The surface this nanobody covers is a shallow, mostly helical face of the target: a greasy patch of leucine, valine, alanine and tryptophan, edged by arginines and a glutamate, with exposed backbone in a short loop. A good binder here has to fill the greasy part, answer the charges and reach the open backbone groups. The target is an anti-sigma factor antagonist from Allokutzneria, possibly one domain of it. Nothing here comes from the bench: the structures are computed, and so is every call of better or worse.

Target sequence: MSVDPLTVTARAEDDRWLVAFSGPVDLATRAPFTAALDRAAERGERAVVLDLTAVTFMGSTALWGLVRLHQRLREQNRDLRLVAAHDAVLLPLRVTGLDAEFAVTAP

Starting nanobody: QVQLVESGGGLVQPGGSLRLSCAASGIDFSRVNAGWYRQAPGKQRELVARSTSDGRTKYADSVKGRFTISRDNDKSTVYLQMNSLKPEDTAVYYCNILLLLDGSRGIFASWGQGTQVTVSS

Predicted complex (target, then binder):
Amino acid sequence: MSVDPLTVTARAEDDRWLVAFSGPVDLATRAPFTAALDRAAERGERAVVLDLTAVTFMGSTALWGLVRLHQRLREQNRDLRLVAAHDAVLLPLRVTGLDAEFAVTAP
Amino acid sequence: QVQLVESGGGLVQPGGSLRLSCAASGIDFSRVNAGWYRQAPGKQRELVARSTSDGRTKYADSVKGRFTISRDNDKSTVYLQMNSLKPEDTAVYYCNILLLLDGSRGIFASWGQGTQVTVSS
């Protein structure tokens, strides 16, 4: 049996930094998730778009990272958008009240 | 164990005022972001106002100028002063707290049970 990894891809497109995640975001995958968010915060594009449509689980560490990224981008006058469609992402955001804090769009 | 108790809801005529309170126990309130959300029948729950631990506030456009969020960290309480109430403000109002945990890089969130606000002539 194998542990499900978190796959991360990223690219620049116009004035946006696009980051796509596939797999679970939990304590075991926190390091690559956090690294991807840190890299996004260090970029210069006006907006960061996180594609979470292939994320299979979002734990407390994922939510922590998103709030931190949002705070950092706000301080830099940059935008954060989350792309999500499934309850694996939408439900954790809703039950914590964070769904009102982020710009969340369907793919 | 964290507990949140809302109070102050009720029936009021258009143009009236109410003050909601949410008392928290079991948590260091000086470190939490606290807010008020509301849910009308058949609608999604929406943010009304939020007070962050670092002193920032945020309001829904529909309530700006009429509602004021405040907090008293010594009493572990967040308040929502609602003035110039309108029928469209009718909803169940919920208190929410959120804390970013140091060291563990986790979050803690909790909701109150809700208090009904009804604005009707």

In the starting pose, the binder's R50 forms a salt bridge with the target's E101. Its CDR3 leucines and I107 lie over the target's L63, W64, V67 and L98, while the side chains of Y37, R45, N96 and W111 hydrogen-bond to target backbone. This design is the first parent.

The first step makes two swaps, R50Y and K58L, both in or beside CDR2. R50 packs against the target's E101 and pairs with its charge; K58 only grazes A100 and E101. Together the swaps may render the binder, relative to the parent, much less potent at binding the target, by prediction. The parent stays. The model no longer places the binder with confidence, so there are no new contacts to read. Losing two positive charges near an acidic residue probably hurts, but this pair can't say which loss matters more.

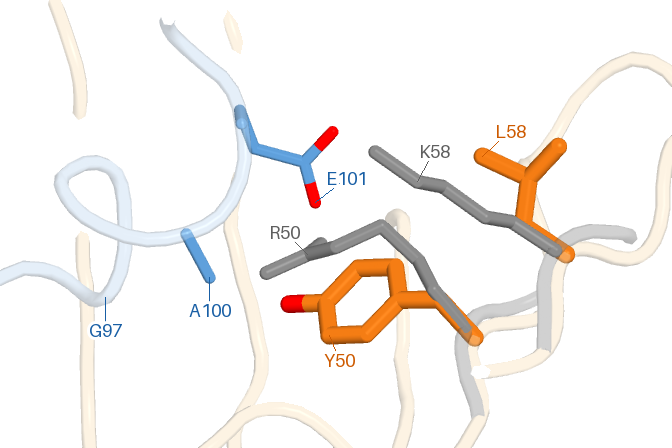
Close-up of R50Y and K58L laid onto the earlier pose, with the old side chains gray, the new ones orange and the target's G97, A100 and E101 blue. The close-ups each come from a single predicted structure, whose polar contacts are dashed; the discussion ignores those that don't recur across predictions.

Next comes I107V, in CDR3. I107 sits on the target's L63, W64 and T96, and its backbone hydrogen-bonds to S60. Consider this swap, which tends to improve binding in the prediction. It becomes the parent. V107 keeps the backbone bond and the packing on L63 and W64 but gives up T96. The contact list alone doesn't explain a gain; perhaps the slightly smaller side chain simply fits better.

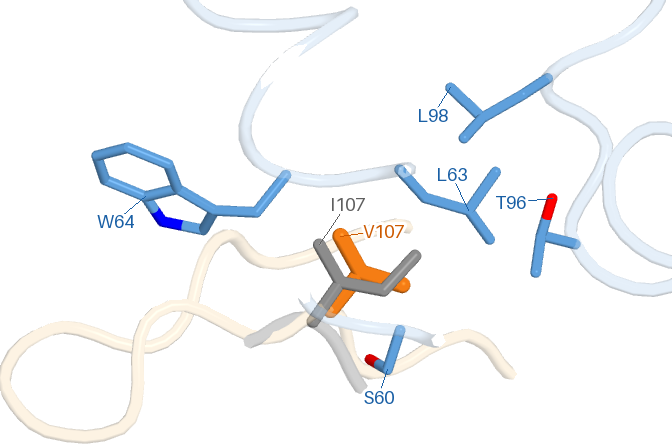
Close-up of I107V beside the target's S60, L63, W64, T96 and L98.

Two CDR3 swaps follow together, L100A and V107A. L100 packs on the target's W64, V67 and R68; V107 covers L63 and W64 and holds S60 through its backbone. Predicted binding of the target by this binder after the pair deteriorates sharply. The parent stays. The pose is lost, which fits the removal of greasy bulk from a greasy patch, though the two losses can't be separated.

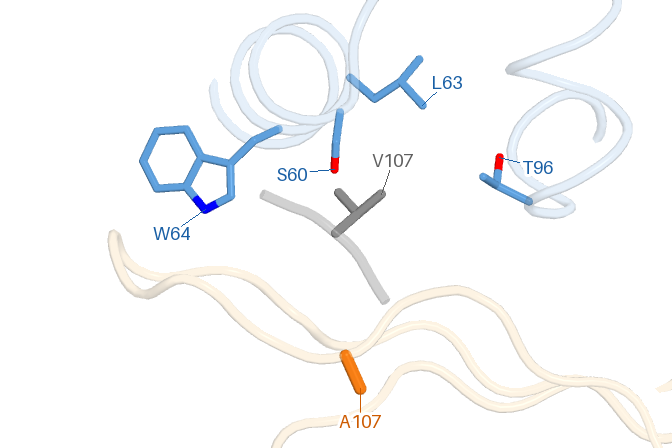
Close-up of V107A laid onto the earlier pose, with the target's S60, L63, W64 and T96.

This step swaps D102G, near the tip of CDR3. D102 has no steady contact with the target. D102G in the binder's CDR3 — weakens predicted binding to the target, and by a lot. The parent stays. G102 touches nothing either, but the surroundings shift: L100 and R105 both come off the target's W64, and Y37 trades its packing on A100 for a hydrogen bond to D99. The damage is therefore indirect, and the contacts don't show what sets it off.

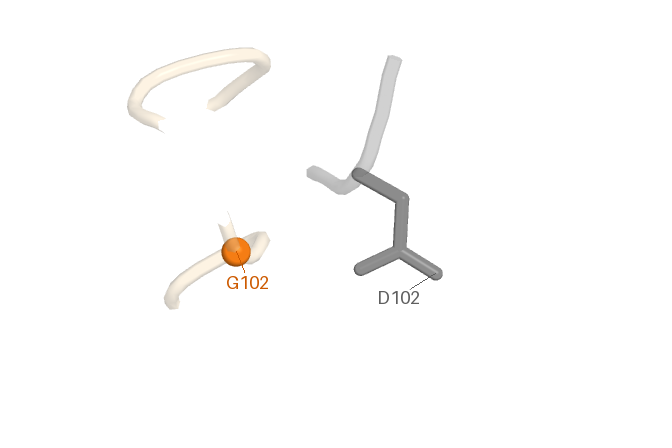
Close-up of D102G with the old binder laid onto the new pose; no target residue is close enough to be drawn.

One residue earlier in the loop, the swap is L101K. L101 has only slight contact with the target's W64. The L101K variant binds the target far worse, probably. The parent stays. Again no trustworthy pose remains. A charged lysine is a poor match for an aromatic, greasy neighborhood, but so slight a contact doesn't account for so large a drop.

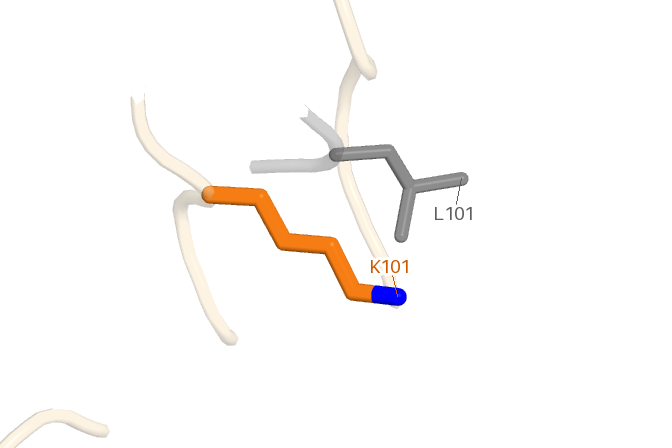
Close-up of L101K; no target residue is close enough to be drawn.

The work moves to CDR1 with N33W. N33 makes no steady contact with the target. The N33W variant — keeper; it is predicted to bind the target better. It becomes the parent. W33 now packs on the target's V67 and on E101. Around it, R50 gains a hydrogen bond to the backbone of G97, while G103, through its backbone, and S104 both bond to R30. In exchange, Y37 leaves A100, and L100 and R105 leave W64. A large aromatic side chain filling an unused spot beside V67 is the likely benefit.

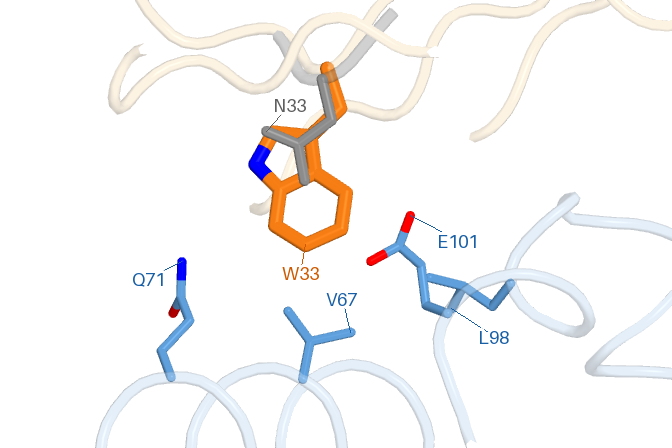
Close-up of N33W with the target's V67, Q71, L98 and E101.

Now two swaps come at once: W33N, which undoes the last change, and D102W. W33 packs on the target's V67 and E101, while D102 only brushes W64. The pair may render the binder, relative to the parent, less potent at binding the target, by prediction. The parent stays. N33 barely reaches E101, and the bonds to R30 and to the G97 backbone disappear. W102 does pack on W64 and R68, and L100 returns to W64. The new tryptophan evidently doesn't make up for what is lost, though how each swap contributes stays open.

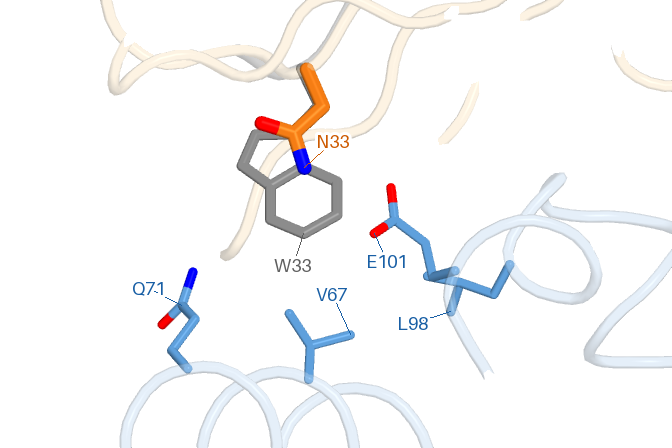
Close-up of W33N with the target's V67, Q71, L98 and E101.

D102G returns, this time with W33 in place. D102 has a faint contact with the target's W64. Consider this swap, which tends to leave predicted binding alone. The parent stays. G102 keeps the same faint contact, and S104 loses its bond to R30. The same swap was very costly before W33 arrived, so its effect depends on its setting; perhaps the tryptophan steadies the pose enough to tolerate it.

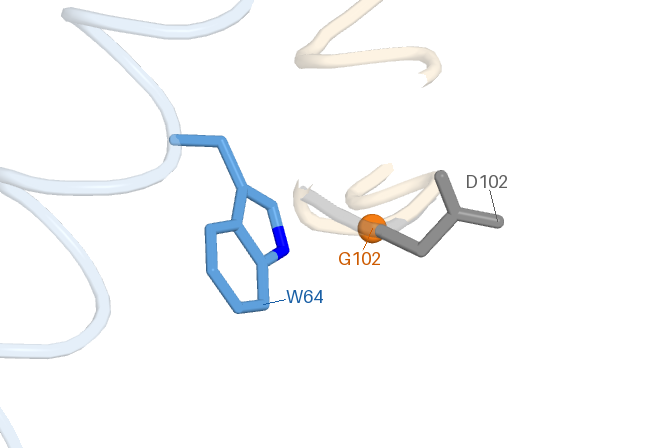
Close-up of D102G with the target's W64.

In CDR2, the swap is R50G. R50 bonds to the backbone of the target's G97 and forms the salt bridge with E101. Predicted binding of the target by this binder after R50G deteriorates heavily. The parent stays. The confident pose goes too. Glycine has no side chain to offer either partner, so the lost charge pairing is the likely cause. Here R50 is tested alone, which the first step didn't do.

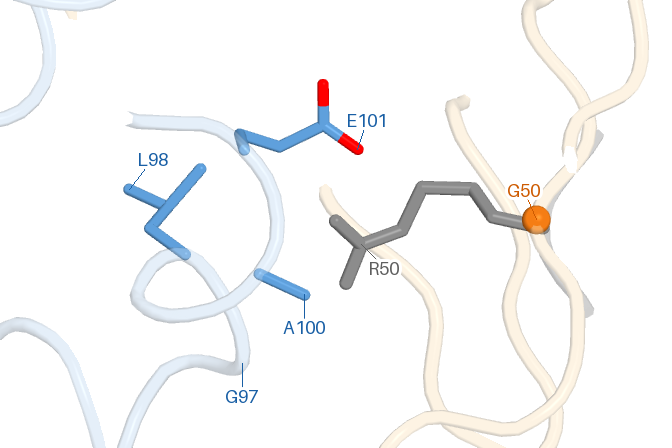
Close-up of R50G laid onto the earlier pose, with the target's G97, L98, A100 and E101.

Back in CDR3, the swap is V107T. V107 packs on the target's L63 and W64, with its backbone bonded to S60. V107T in the binder's CDR3 — weakens predicted binding to the target. The parent stays. T107 keeps both packing contacts and the bond to S60, now backbone to backbone; W33 gains Q71, and S104 drops R30. Threonine is about valine's size but polar, so a hydroxyl among greasy neighbors is the probable drawback.

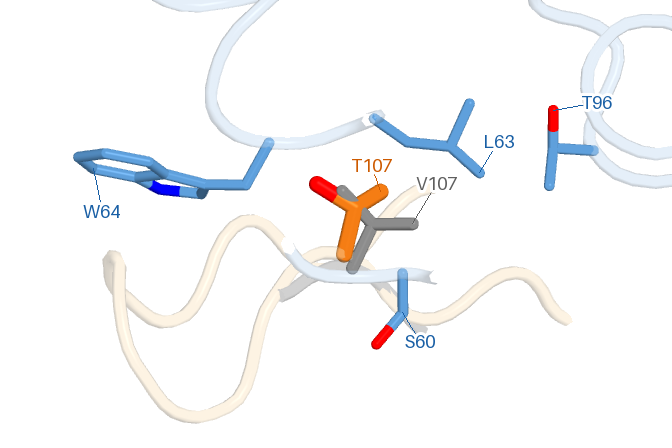
Close-up of V107T with the target's S60, L63, W64 and T96.

Two neighboring swaps are made together, D102G and G103P. D102 only skims the target's W64; G103 bonds to R30 through its backbone. The double variant binds the target better, probably. It becomes the parent. G102 still only skims W64, while P103 packs on it and the backbone bond to R30 is gone. D102G made no real difference by itself in this same parent, so the gain likely needs the proline, whose greasy ring suits a tryptophan.

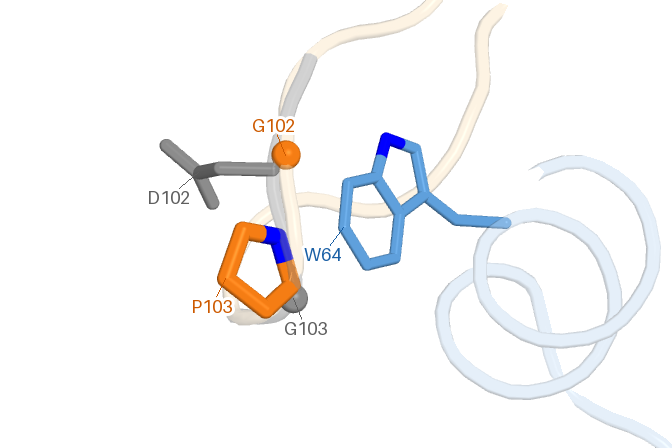
Close-up of D102G and G103P with the target's W64.

The next swap is D54E, in CDR2. D54 sits at the edge of contact with the target's Q71. The D54E variant — no gain, no loss, as predicted. The parent stays. E54 is longer, keeps the charge and now hydrogen-bonds to Q71. One more polar bond at the rim seems to add little.

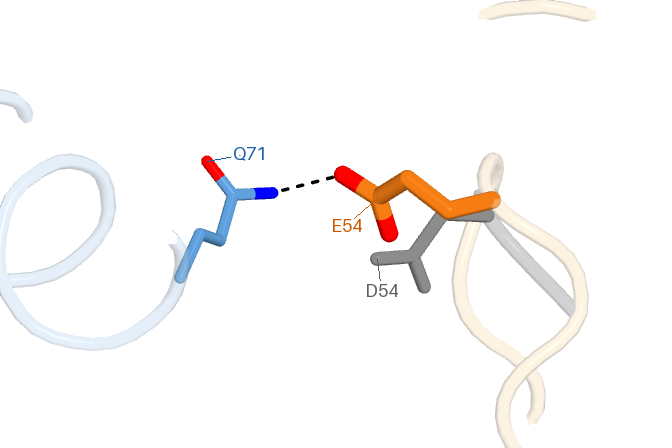
Close-up of D54E with the target's Q71.

In CDR3 again, the swap is G106A. G106 lies lightly against the target's S60, T61 and W64. It may render the binder, relative to the parent, far less potent at binding the target, by prediction. The parent stays. A106 packs on S60 and T61, and L98 picks up T96, so contacts are gained, not lost. Perhaps even a methyl group is unwelcome in so close a spot.

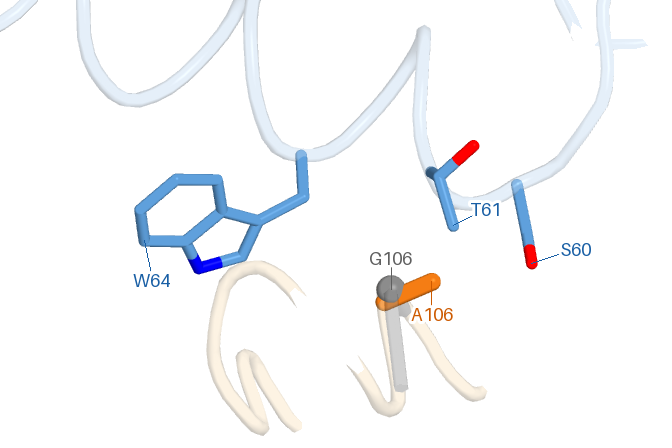
Close-up of G106A with the target's S60, T61 and W64.

This step swaps P103T. P103 packs on the target's W64. Consider this swap, which tends to worsen binding in the prediction. The parent stays. T103 has no steady contact, even though L100 and L101 both gain W64 and L98 gains T96. Threonine is more polar and lacks the ring, which likely costs the packing. This also supports the proline's share in the earlier double swap.

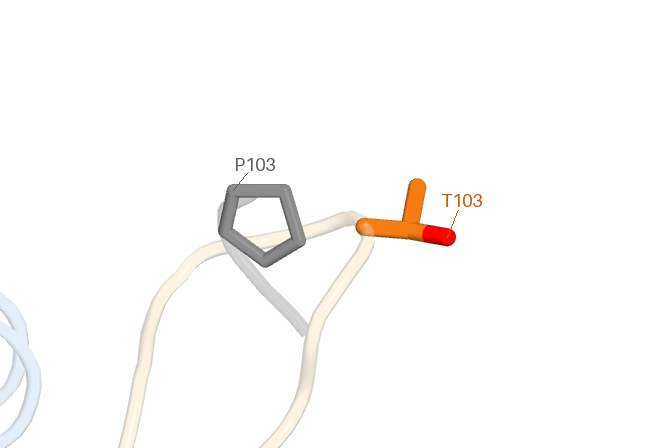
Close-up of P103T with the old binder laid onto the new pose; no target residue is close enough to be drawn.

Position 106 comes up again, with G106Y. G106 rests lightly on the target's S60, T61 and W64. Predicted binding of the target by this binder after G106Y deteriorates greatly. The parent stays. Y106 packs on S60, L98 reaches T96, and L101 and R105 pick up W64, but P103 loses it. A bulky ring probably pushes the loop out of its preferred place.

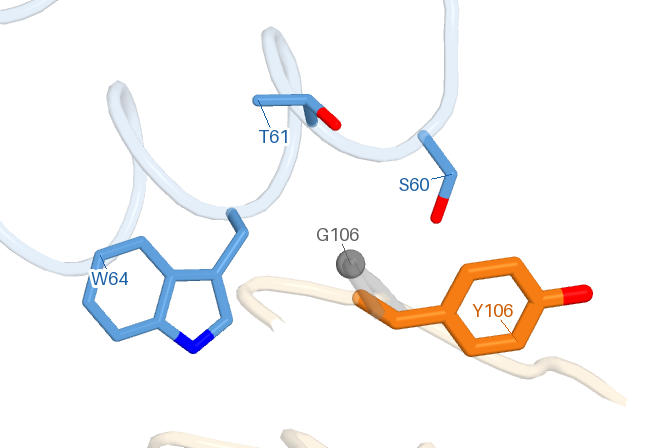
Close-up of G106Y with the target's S60, T61 and W64.

Nearby, the swap is S104Y. S104 makes passing contact with the target's L27, R30 and T61. S104Y in the binder's CDR3 — leaves predicted binding to the target as it is. The parent stays. Y104 packs on R30 and hydrogen-bonds to it. An aromatic ring can sit well on an arginine, yet the added contact brings no clear return.

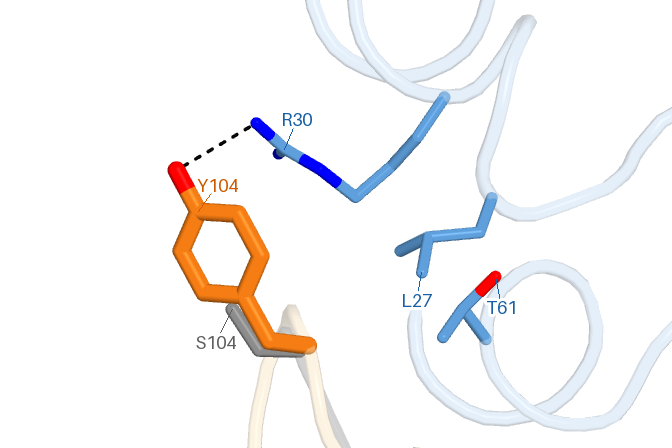
Close-up of S104Y with the target's L27, R30 and T61.

Another swap at 106 is G106N. G106 is still only lightly in touch with the target's S60, T61 and W64. The G106N variant binds the target worse, probably. The parent stays. N106 packs on S60 and hydrogen-bonds to it, while P103 comes off W64 and R105 ends up near the like-charged R30. The loss is smaller than with alanine, so size alone can't be the whole story at this position.

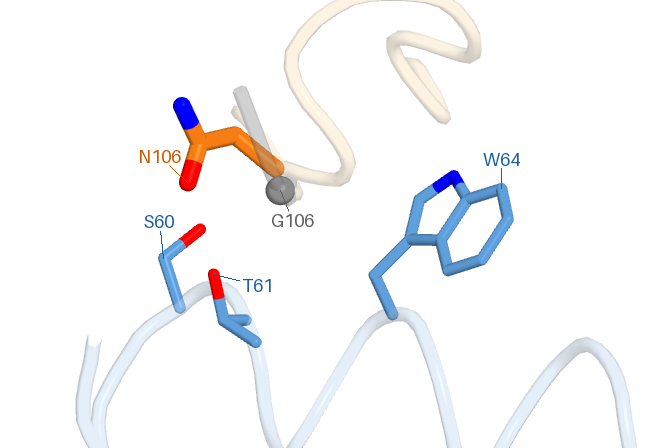
Close-up of G106N with the target's S60, T61 and W64.

The swap here is A109R, at the end of CDR3. A109 packs on the target's T96. The A109R variant — drop; it is predicted to bind the target worse. The parent stays. R109 still packs on T96 and adds a bond to its backbone, and L100 gains W64, but the binder's L98 loses its packing on the target's L98. A long, charged side chain probably crowds a spot that suits a small one.

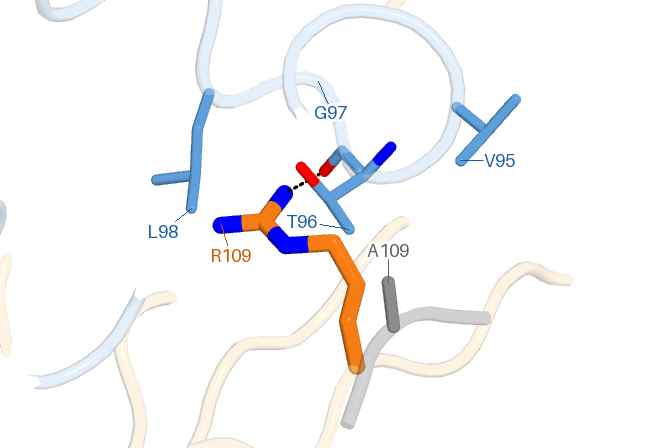
Close-up of A109R with the target's V95, T96, G97 and L98.

The best design overall is therefore the parent set by the D102G and G103P step. It carries N33W, D102G, G103P and I107V, and is predicted to bind far better than the starting nanobody.

Final nanobody: QVQLVESGGGLVQPGGSLRLSCAASGIDFSRVWAGWYRQAPGKQRELVARSTSDGRTKYADSVKGRFTISRDNDKSTVYLQMNSLKPEDTAVYYCNILLLLGPSRGVFASWGQGTQVTVSS

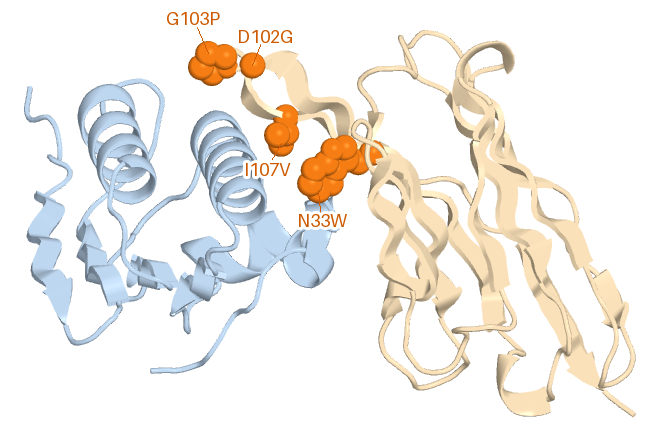
The whole final complex, with the target pale blue, the binder pale orange and the side chains that differ from the start shown as orange spheres.

What does this target want from a binder? The predictions favor a positive charge at 50, where arginine meets the target's E101; removing it alone is very costly. They favor a large aromatic at 33, against V67 and E101, and a compact, greasy side chain at 107, over L63 and W64: valine does better than isoleucine or threonine, and alanine fails, though only alongside L100A. Proline at 103 suits W64 better than threonine does. Leucine at 100 probably matters as well, but it was never tested alone.

Position 106 is best left as glycine, since alanine, asparagine and tyrosine all do worse even as they add contacts. Position 109 favors a small alanine over arginine, and 101 favors leucine over lysine. At 102, glycine is harmful or harmless depending on what surrounds it, so that swap should be judged in its setting. The rim positions 54 and 104 accept change without clear benefit. The broader lesson is that extra contacts are no promise of better predicted binding: on this surface, a good fit in the greasy center and the charge pair at E101 seem to count for more than added bonds at the edge.